# Mutating a minibinder against a GRAM domain-containing protein

An arginine sits among aromatic and aliphatic side chains on the strands of the target, a GRAM domain-containing protein from *Secundilactobacillus*. A 92-residue minibinder was modelled against this surface. All structures and effects on binding described here were computed, and none was measured.

Target sequence: MFNQINELSIKANYFPNQIKALHGNLVLGNIGLEFKPDWSMNGVQIPYDQIAKIQVQVIFKKWFRGFFVLTKNGQRIQFLTRDTKRVIHVLNRKMDHQLITVYRGSLSFKSMFRKPKGRAKK

Starting binder sequence: MKSLDEIAKELAEKAPEGEAQVINKAEEKFKQTGEDMYSFMPEKYKPLAEILKGFSDEEIEDLMDIAQDNEYFNLFDLIAMFLKKRLEERKQ

The predicted pose of the binder on its target:
Amino acid sequence: MFNQINELSIKANYFPNQIKALHGNLVLGNIGLEFKPDWSMNGVQIPYDQIAKIQVQVIFKKWFRGFFVLTKNGQRIQFLTRDTKRVIHVLNRKMDHQLITVYRGSLSFKSMFRKPKGRAKK
Amino acid sequence: MKSLDEIAKELAEKAPEGEAQVINKAEEKFKQTGEDMYSFMPEKYKPLAEILKGFSDEEIEDLMDIAQDNEYFNLFDLIAMFLKKRLEERKQ
Repeated sequence: MFNQINELSIKANYFPNQIKALHGNLVLGNIGLEFKPDWSMNGVQIPYDQIAKIQVQVIFKKWFRGFFVLTKNGQRIQFLTRDTKRVIHVLNRKMDHQLITVYRGSLSFKSMFRKPKGRAKK
Repeated sequence: MKSLDEIAKELAEKAPEGEAQVINKAEEKFKQTGEDMYSFMPEKYKPLAEILKGFSDEEIEDLMDIAQDNEYFNLFDLIAMFLKKRLEERKQ
């Protein structure tokens, strides 16, 4: 058994490749993250001490879409969950908060592609 | 008269979860080409975009809340891309 004490269990989609998500439960416990797929016996287990960075994805500065786990061995794993905020609250207790950053991806950059019309050439 | 929850469920069936990486792929193409992310929406989702044109911004935001709450992640992505395009068109 990977975790001995479970602190949070929530529904999530895990993306092992670009074609298909696996639906299941993401569990945060005393040792790390454990993803348990609904239809497979093979999950993924990520100890907290093997996590190099967490990137939280926020859409339009409002919706917490999910997060990326970057491991020390170079893997980049994506989870999508409605419970992203709850996961991040637990992760803040389990690791250095400096390892948790906002991923400024596809929809947070709309301000980067426009210039305010009333502020040109100041 | 259908509720926004019933509408979201029907739309989610047209946006299966296997393509929940739509935003990620569109962002990569935008970074490479500078072309608008909406232009990379798969053709099979264009009927969804036409349906979304009939909703106000407030209703679109409610649909995004509903999609997230019900774990309709691919639908959430598609609505977000549509809203981005709508907002950009207003500012041009």

That arginine, target Arg65, initially contacted binder Asn24, Phe76 and Asp77. Binder helices 2, 4 and 5 and nearby loops made up the interface. Every mutation was made in the binder, and each mutant was compared with its parent, the best design up to that point.

## Mutant 1

Methionine went in place of Glu71, a loop residue lying against target Lys11 and Arg82, and glutamate in place of Lys91, which had no stable contact. Predicted affinity rose, and this mutant became the parent. Met71 kept both neighbours and added target Ala12, while binder Gln21 gained a hydrogen bond to target Gln78. Methionine may suit the aliphatic stems of lysine and arginine, although neither mutation was tested alone.

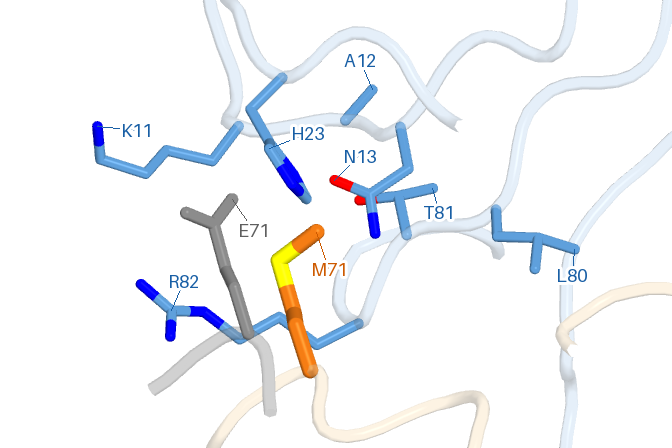
Methionine in place of Glu71 near target Lys11, Ala12 and Arg82, with the old side chain gray, the new one orange and target residues blue. Only one of the repeated predictions is pictured each time, with dashes for its possible hydrogen bonds; a bond that most other predictions lack is treated as absent in the text.

## Mutant 2

Arginine was put in place of Asn24, which hydrogen-bonded from helix 2 to target Gln57, Arg65 and Gln78. Predicted affinity hardly changed, and the parent was kept. Arg24 rested on target Gln18 in a shifted pose, where a new salt bridge from binder Glu27 to target Arg76 may have helped offset the lost bonds.

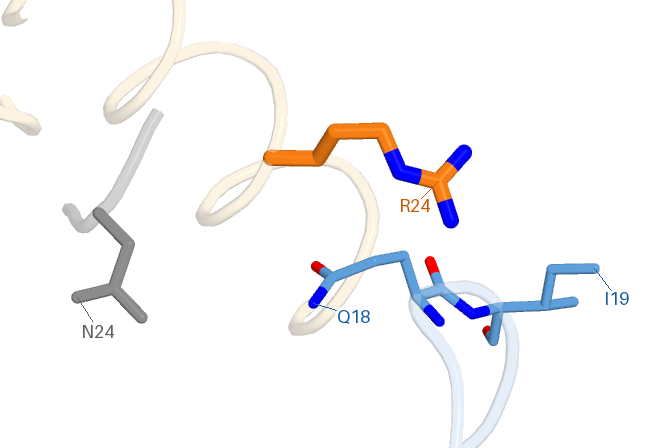
Arginine in place of Asn24 near target Gln18 and Ile19, with the parent overlaid on the new pose.

## Mutant 3

Helix 5 received histidine in place of Ala80, which only grazed target Ile59 and Phe60. The mutant came out level with the parent in the prediction. His80 packed against both residues, but the binder shifted and its Glu27 lost a hydrogen bond to target Tyr103, perhaps cancelling the gain.

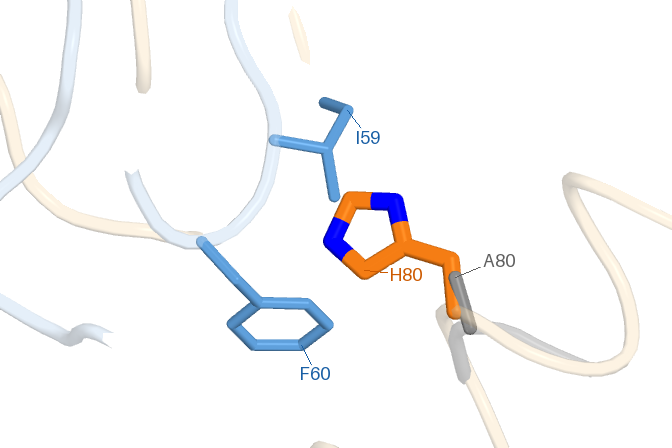
Histidine in place of Ala80 beside target Ile59 and Phe60.

## Mutant 4

This mutant carried leucine in place of Ala20, a loop residue without a lasting target contact. It was predicted to bind about as well as the parent. Leucine found no partner either, so its extra hydrophobic surface apparently went unused.

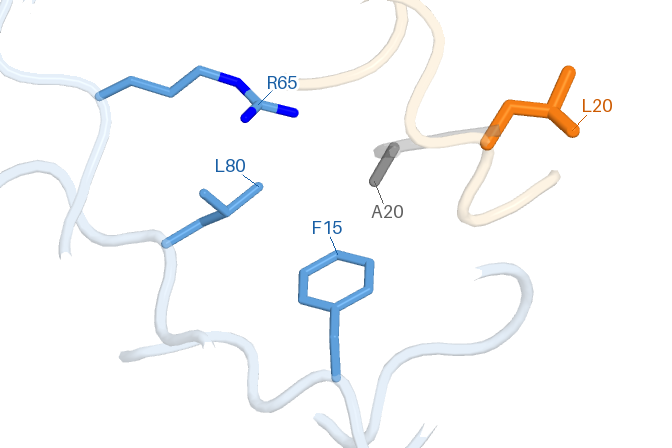
Leucine in place of Ala20, with target Phe15, Arg65 and Leu80.

## Mutant 5

Leucine was introduced in place of Phe76, whose ring on helix 5 lay against target Ile59, Trp63 and Arg65. Predicted affinity held steady. Leu76 no longer reached Trp63, but the pose shifted and binder Tyr38 and Met64 met target Ile59, possibly compensating for the smaller side chain.

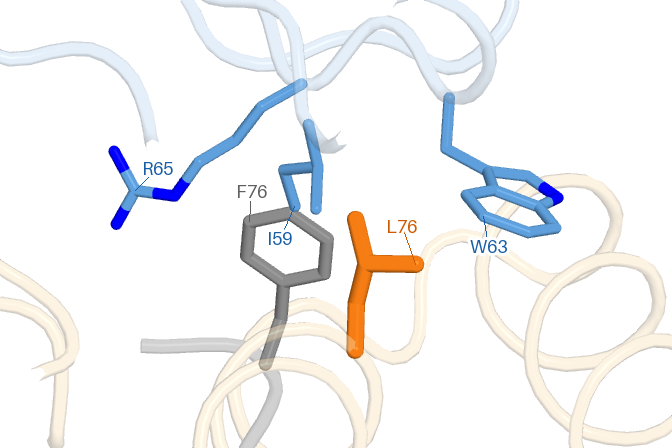
Leucine in place of Phe76 beside target Ile59, Trp63 and Arg65.

## Mutant 6

Serine went in place of Phe73, a helix 5 residue packed against target Arg65, Leu80 and Thr81. Predicted affinity fell sharply. The binder could not be placed reliably, leaving its contacts unknown. A small polar side chain probably could not cover the surface that the ring had buried.

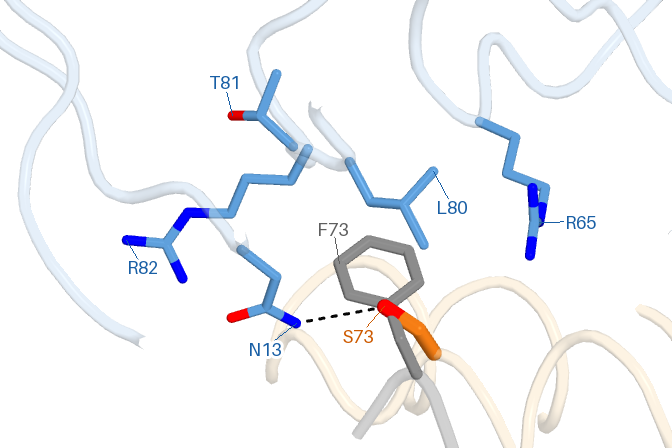
Serine in place of Phe73, with target Arg65, Leu80 and Thr81.

## Mutant 7

Serine in place of Gln21 was combined with valine in place of Glu91. Gln21 had hydrogen-bonded from its loop to target Gln78, whereas Glu91 had no regular partner. Predicted affinity was essentially unchanged. Ser21 touched target Phe15 and bonded to target Arg65, plausibly an even trade of polar partners, while Val91 merely brushed target Met112.

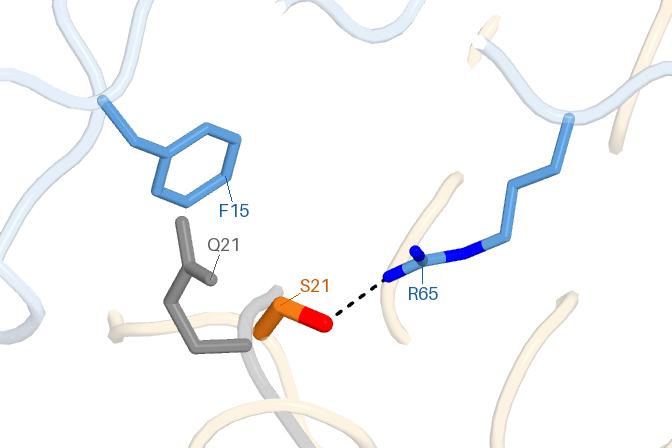
Serine in place of Gln21 near target Phe15 and Arg65, with the parent overlaid on the new pose.

## Mutant 8

Tyrosine was put in place of Asp77, which formed a salt bridge from helix 5 to target Arg65. The mutant was predicted to bind far worse. Tyr77 leaned on target Leu107, but this nonpolar contact seemingly could not make up for depriving the arginine of its countercharge.

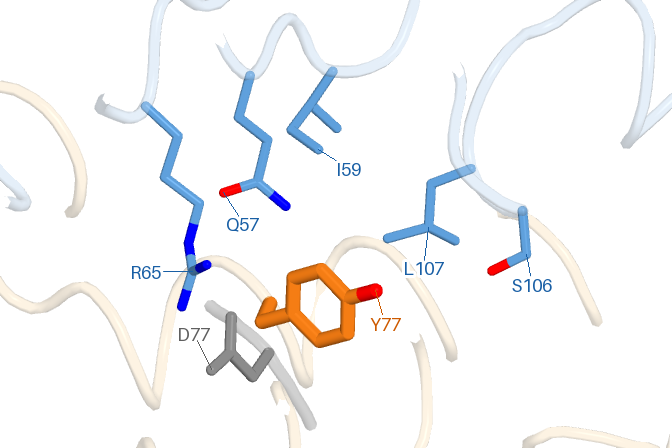
Tyrosine in place of Asp77 near target Arg65 and Leu107.

## Mutant 9

Threonine went in place of Met71, the loop residue against target Lys11, Ala12 and Arg82. This mutant came out far behind in the prediction, and no dependable pose emerged. Short, branched threonine may lack the reach that methionine and the original glutamate shared.

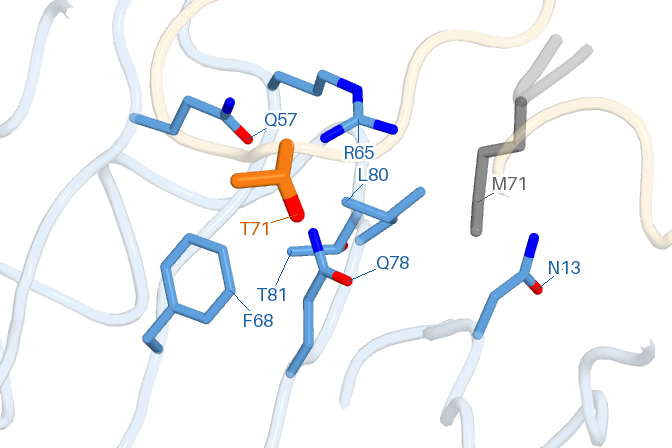
Threonine in place of Met71, overlaid on the parent's pose, with target Asn13, Leu80 and Thr81.

## Mutant 10

Asparagine in place of Gln21 shortened the loop side chain that bonded to target Gln78. Predicted affinity increased, and the mutation was carried forward in a new parent. Asn21 lay against target Phe15 and hydrogen-bonded to both target Arg65 and Gln78, while binder Glu27 gained a bond to the backbone of target Ser106. The shorter amide probably had the geometry to link polar partners that glutamine and serine had reached only singly.

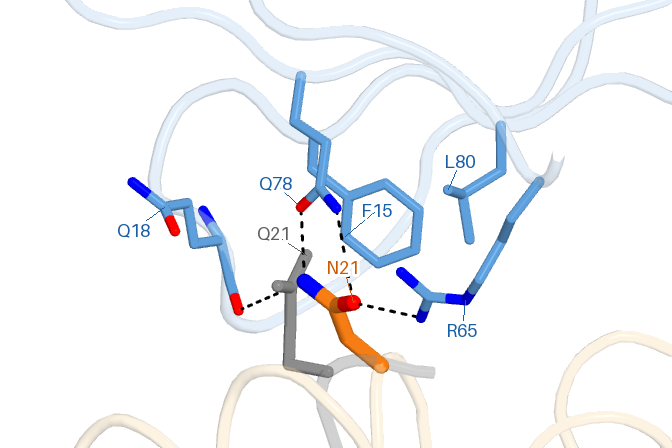
Asparagine in place of Gln21 near target Phe15, Arg65 and Gln78.

## Mutant 11

Glutamine in place of Met37 accompanied valine in place of Phe73. The loop methionine had touched target Ser106, and the ring had covered target Arg65, Leu80 and Thr81. Predicted affinity decreased. Gln37 made no consistent contact, and Val73 only skimmed target Asn13 and Leu80. Loss of the ring was a likely cause, given mutant 6, but Gln37 may have contributed.

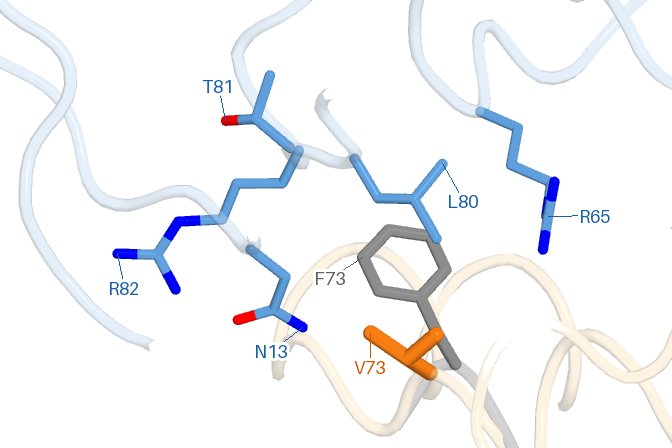
Valine in place of Phe73, with target Asn13, Arg65 and Leu80.

## Mutant 12

Leucine went in place of Ile23, which packed from helix 2 against target Arg65 and Leu107, and glutamate in place of Asp77, that arginine's salt-bridge partner. Together they were expected to reduce affinity greatly. Both new residues kept those interactions, so their own contacts did not explain the result. Binder Phe73 and Phe76 did lose touch with Arg65, hinting that one or both mutations disturbed the packing around it.

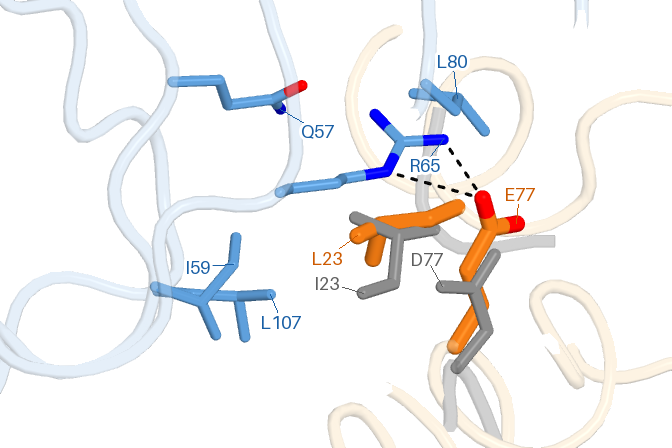
Leucine in place of Ile23 and glutamate in place of Asp77, near target Arg65 and Leu107.

## Mutant 13

Helix 5 received tyrosine in place of Asp77 and methionine in place of Glu88. The aspartate had paired with target Arg65, and the glutamate had rested on target Phe109. Predicted affinity fell steeply. Tyr77 touched target Arg65 and Leu107 without a salt bridge, Met88 had no stable partner, and binder Asn21 lost its hydrogen bonds to the target. Tyrosine alone had been similarly costly in mutant 8, so it probably sufficed here.

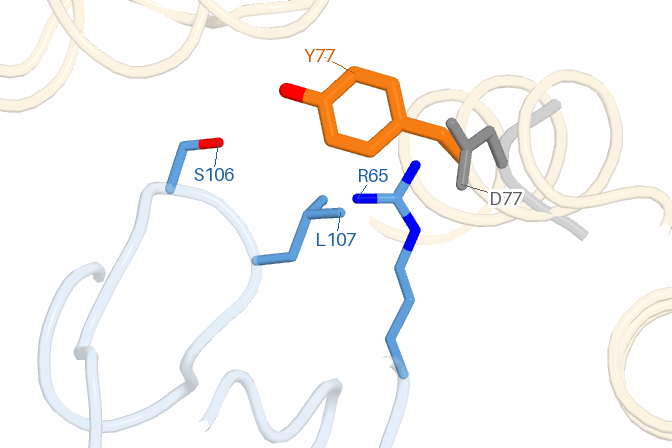
Tyrosine in place of Asp77, with target Arg65, Ser106 and Leu107.

## Mutant 14

Tryptophan was introduced in place of Leu87, which contacted target Met112 from helix 5. The prediction put the mutant on a par with the parent. Trp87 lay against target Phe60 and Lys110 instead, suggesting that the larger ring exchanged one contact surface for another of similar value.

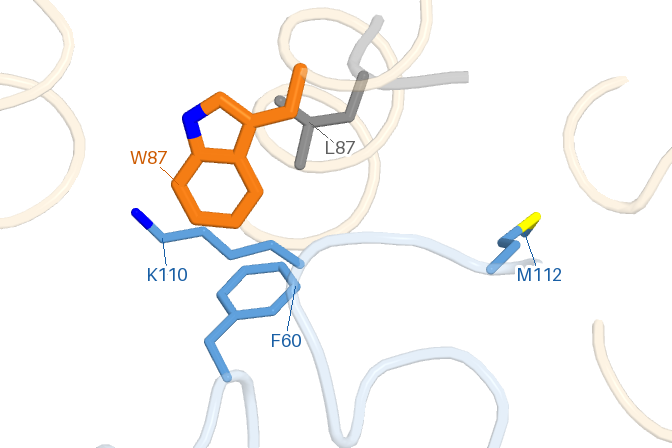
Tryptophan in place of Leu87 near target Phe60, Lys110 and Met112.

## Mutant 15

Glutamine returned in place of Asn21, together with aspartate in place of Gln68 on helix 4. Asn21 had engaged target Phe15, Arg65 and Gln78, while Gln68 had touched target Trp63 and hydrogen-bonded to the backbone of target Phe64. The mutant was predicted to bind much worse. In a shifted pose, Gln21 had no lasting contact and Asp68 kept only Trp63. The reversion presumably undid the earlier gain, and aspartate may have been too short for the backbone bond, though its share was not isolated.

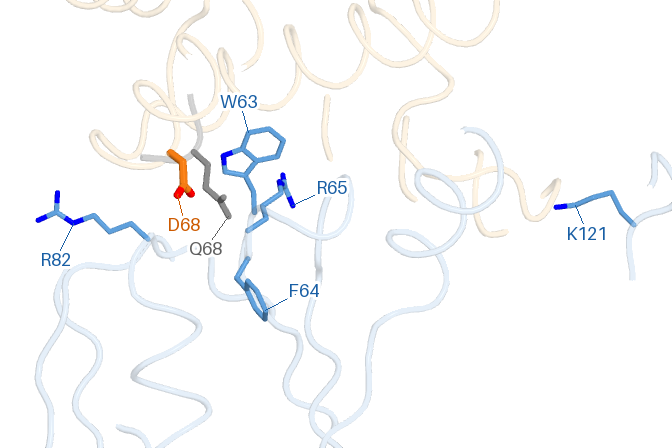
Aspartate in place of Gln68 near target Trp63 and Phe64.

## Mutant 16

Leucine went in place of Asn24, which hydrogen-bonded to target Arg65 and Gln78, and alanine in place of Glu88, which touched target Phe109. The mutant came out behind in the prediction. Leu24 settled against target Gln18, Ala88 lost contact, and binder Asn21 no longer bonded to Arg65. A weakened polar network may have been responsible, but mutant 2 had tolerated losing Asn24, so the cost could reflect leucine's nonpolar character, Ala88, or both.

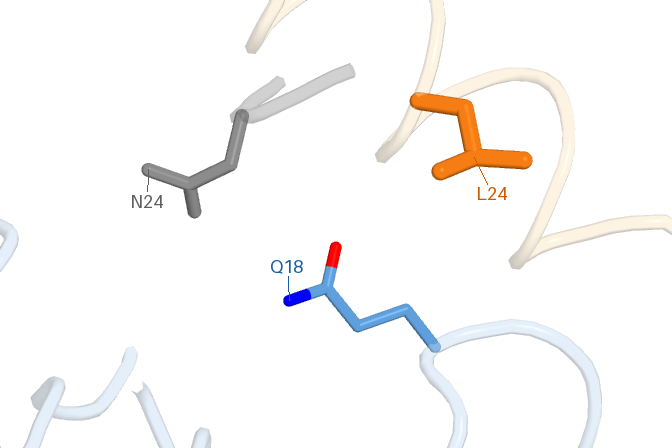
Leucine in place of Asn24 near target Gln18, with the parent overlaid on the new pose.

## Mutant 17

Tyrosine was put in place of Asp62, a helix 4 residue with no persistent target contact. Predicted affinity stayed about the same. Tyr62 also remained unengaged, probably because the position lay outside the interface. A new salt bridge from binder Asp65 to target Lys62 brought no evident benefit.

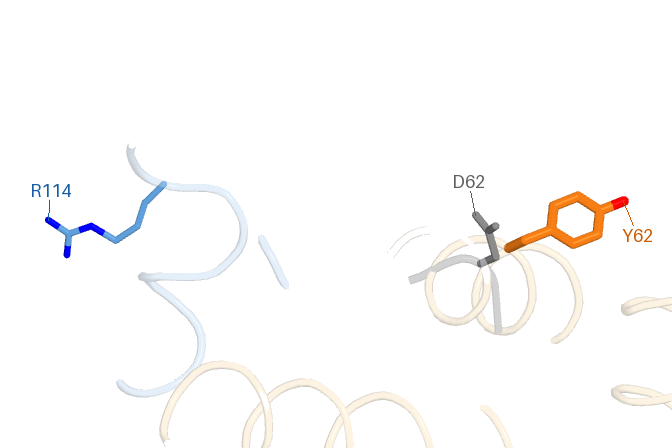
Tyrosine in place of Asp62, with target Arg114.

## Mutant 18

Helix 4 received tyrosine in place of Glu61, which formed a salt bridge with target Lys62 and touched target Trp63 and Phe113. The mutant came out neither ahead nor behind in the prediction. Tyr61 retained only Trp63, but binder Asp65 took over the pairing with target Lys62, which may have covered the loss.

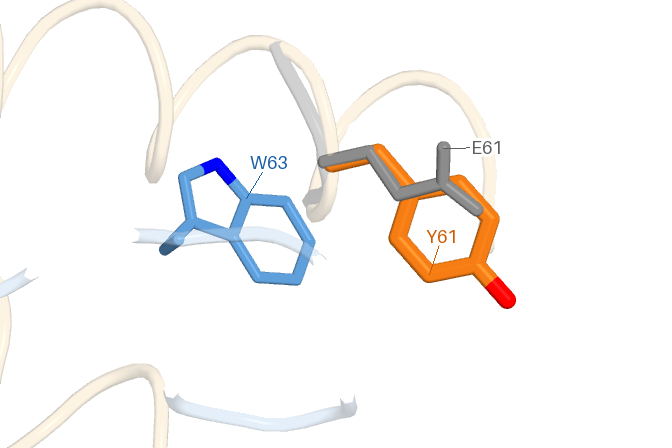
Tyrosine in place of Glu61 beside target Trp63, with the parent overlaid on the new pose.

## Mutant 19

Alanine in place of Asp62 trimmed a side chain that had no regular partner on the target. Predicted affinity showed little change. Ala62 made no stable contact either, and binder Asp65 again paired with target Lys62. As with tyrosine, side-chain identity seemed to matter little here.

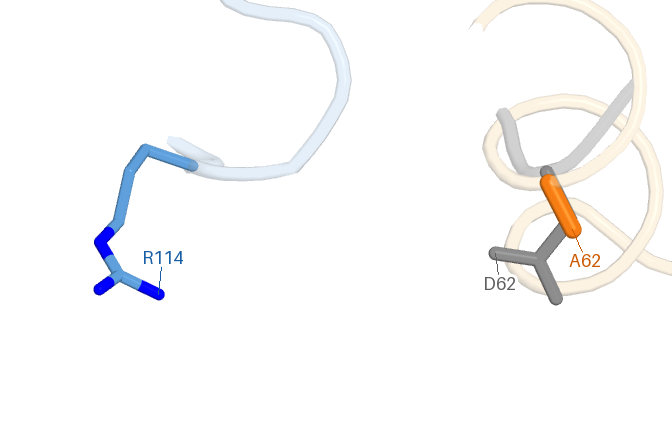
Alanine in place of Asp62, with target Arg114.

## The resulting design and the target's preferences

Mutant 10 was the best design overall, with a confidently modelled interface, and was predicted to bind far better than the starting binder. It carried asparagine in place of Gln21, methionine in place of Glu71 and glutamate in place of Lys91.

Final binder sequence: MKSLDEIAKELAEKAPEGEANVINKAEEKFKQTGEDMYSFMPEKYKPLAEILKGFSDEEIEDLMDIAQDNMYFNLFDLIAMFLKKRLEEREQ

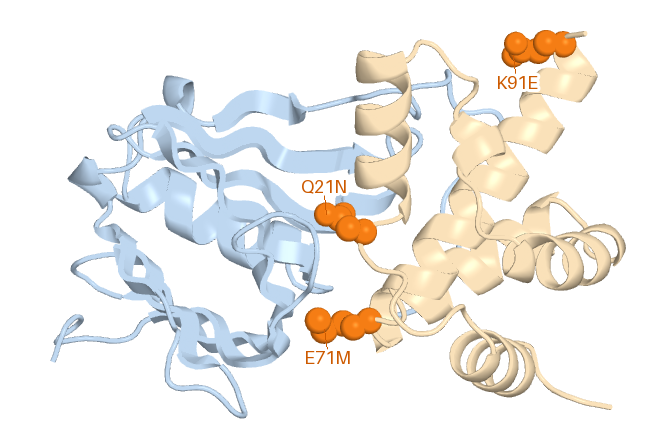
The final complex, with the target pale blue, the binder pale orange and side chains that differ from the start as orange spheres.

The predictions favored a binder that surrounded target Arg65 with closely fitted partners: aspartate at binder position 77 for the salt bridge, asparagine at 21 to bond to both the arginine and target Gln78, and phenylalanine at 73 to pack across to target Leu80 and Thr81. They also favored a long, flexible side chain, methionine, at 71. Keeping binder Ile23, Asn24 and Gln68 had weaker support, which came only from paired mutations.

Binder positions 20, 61, 62, 76, 80 and 87 accepted the replacements tried without predicted gain. The predictions disfavored small side chains at 73, threonine at 71 and tyrosine at 77. They also disfavored leucine at 23 combined with glutamate at 77, suggesting that around this arginine a binder needs matching shape as well as matching charge.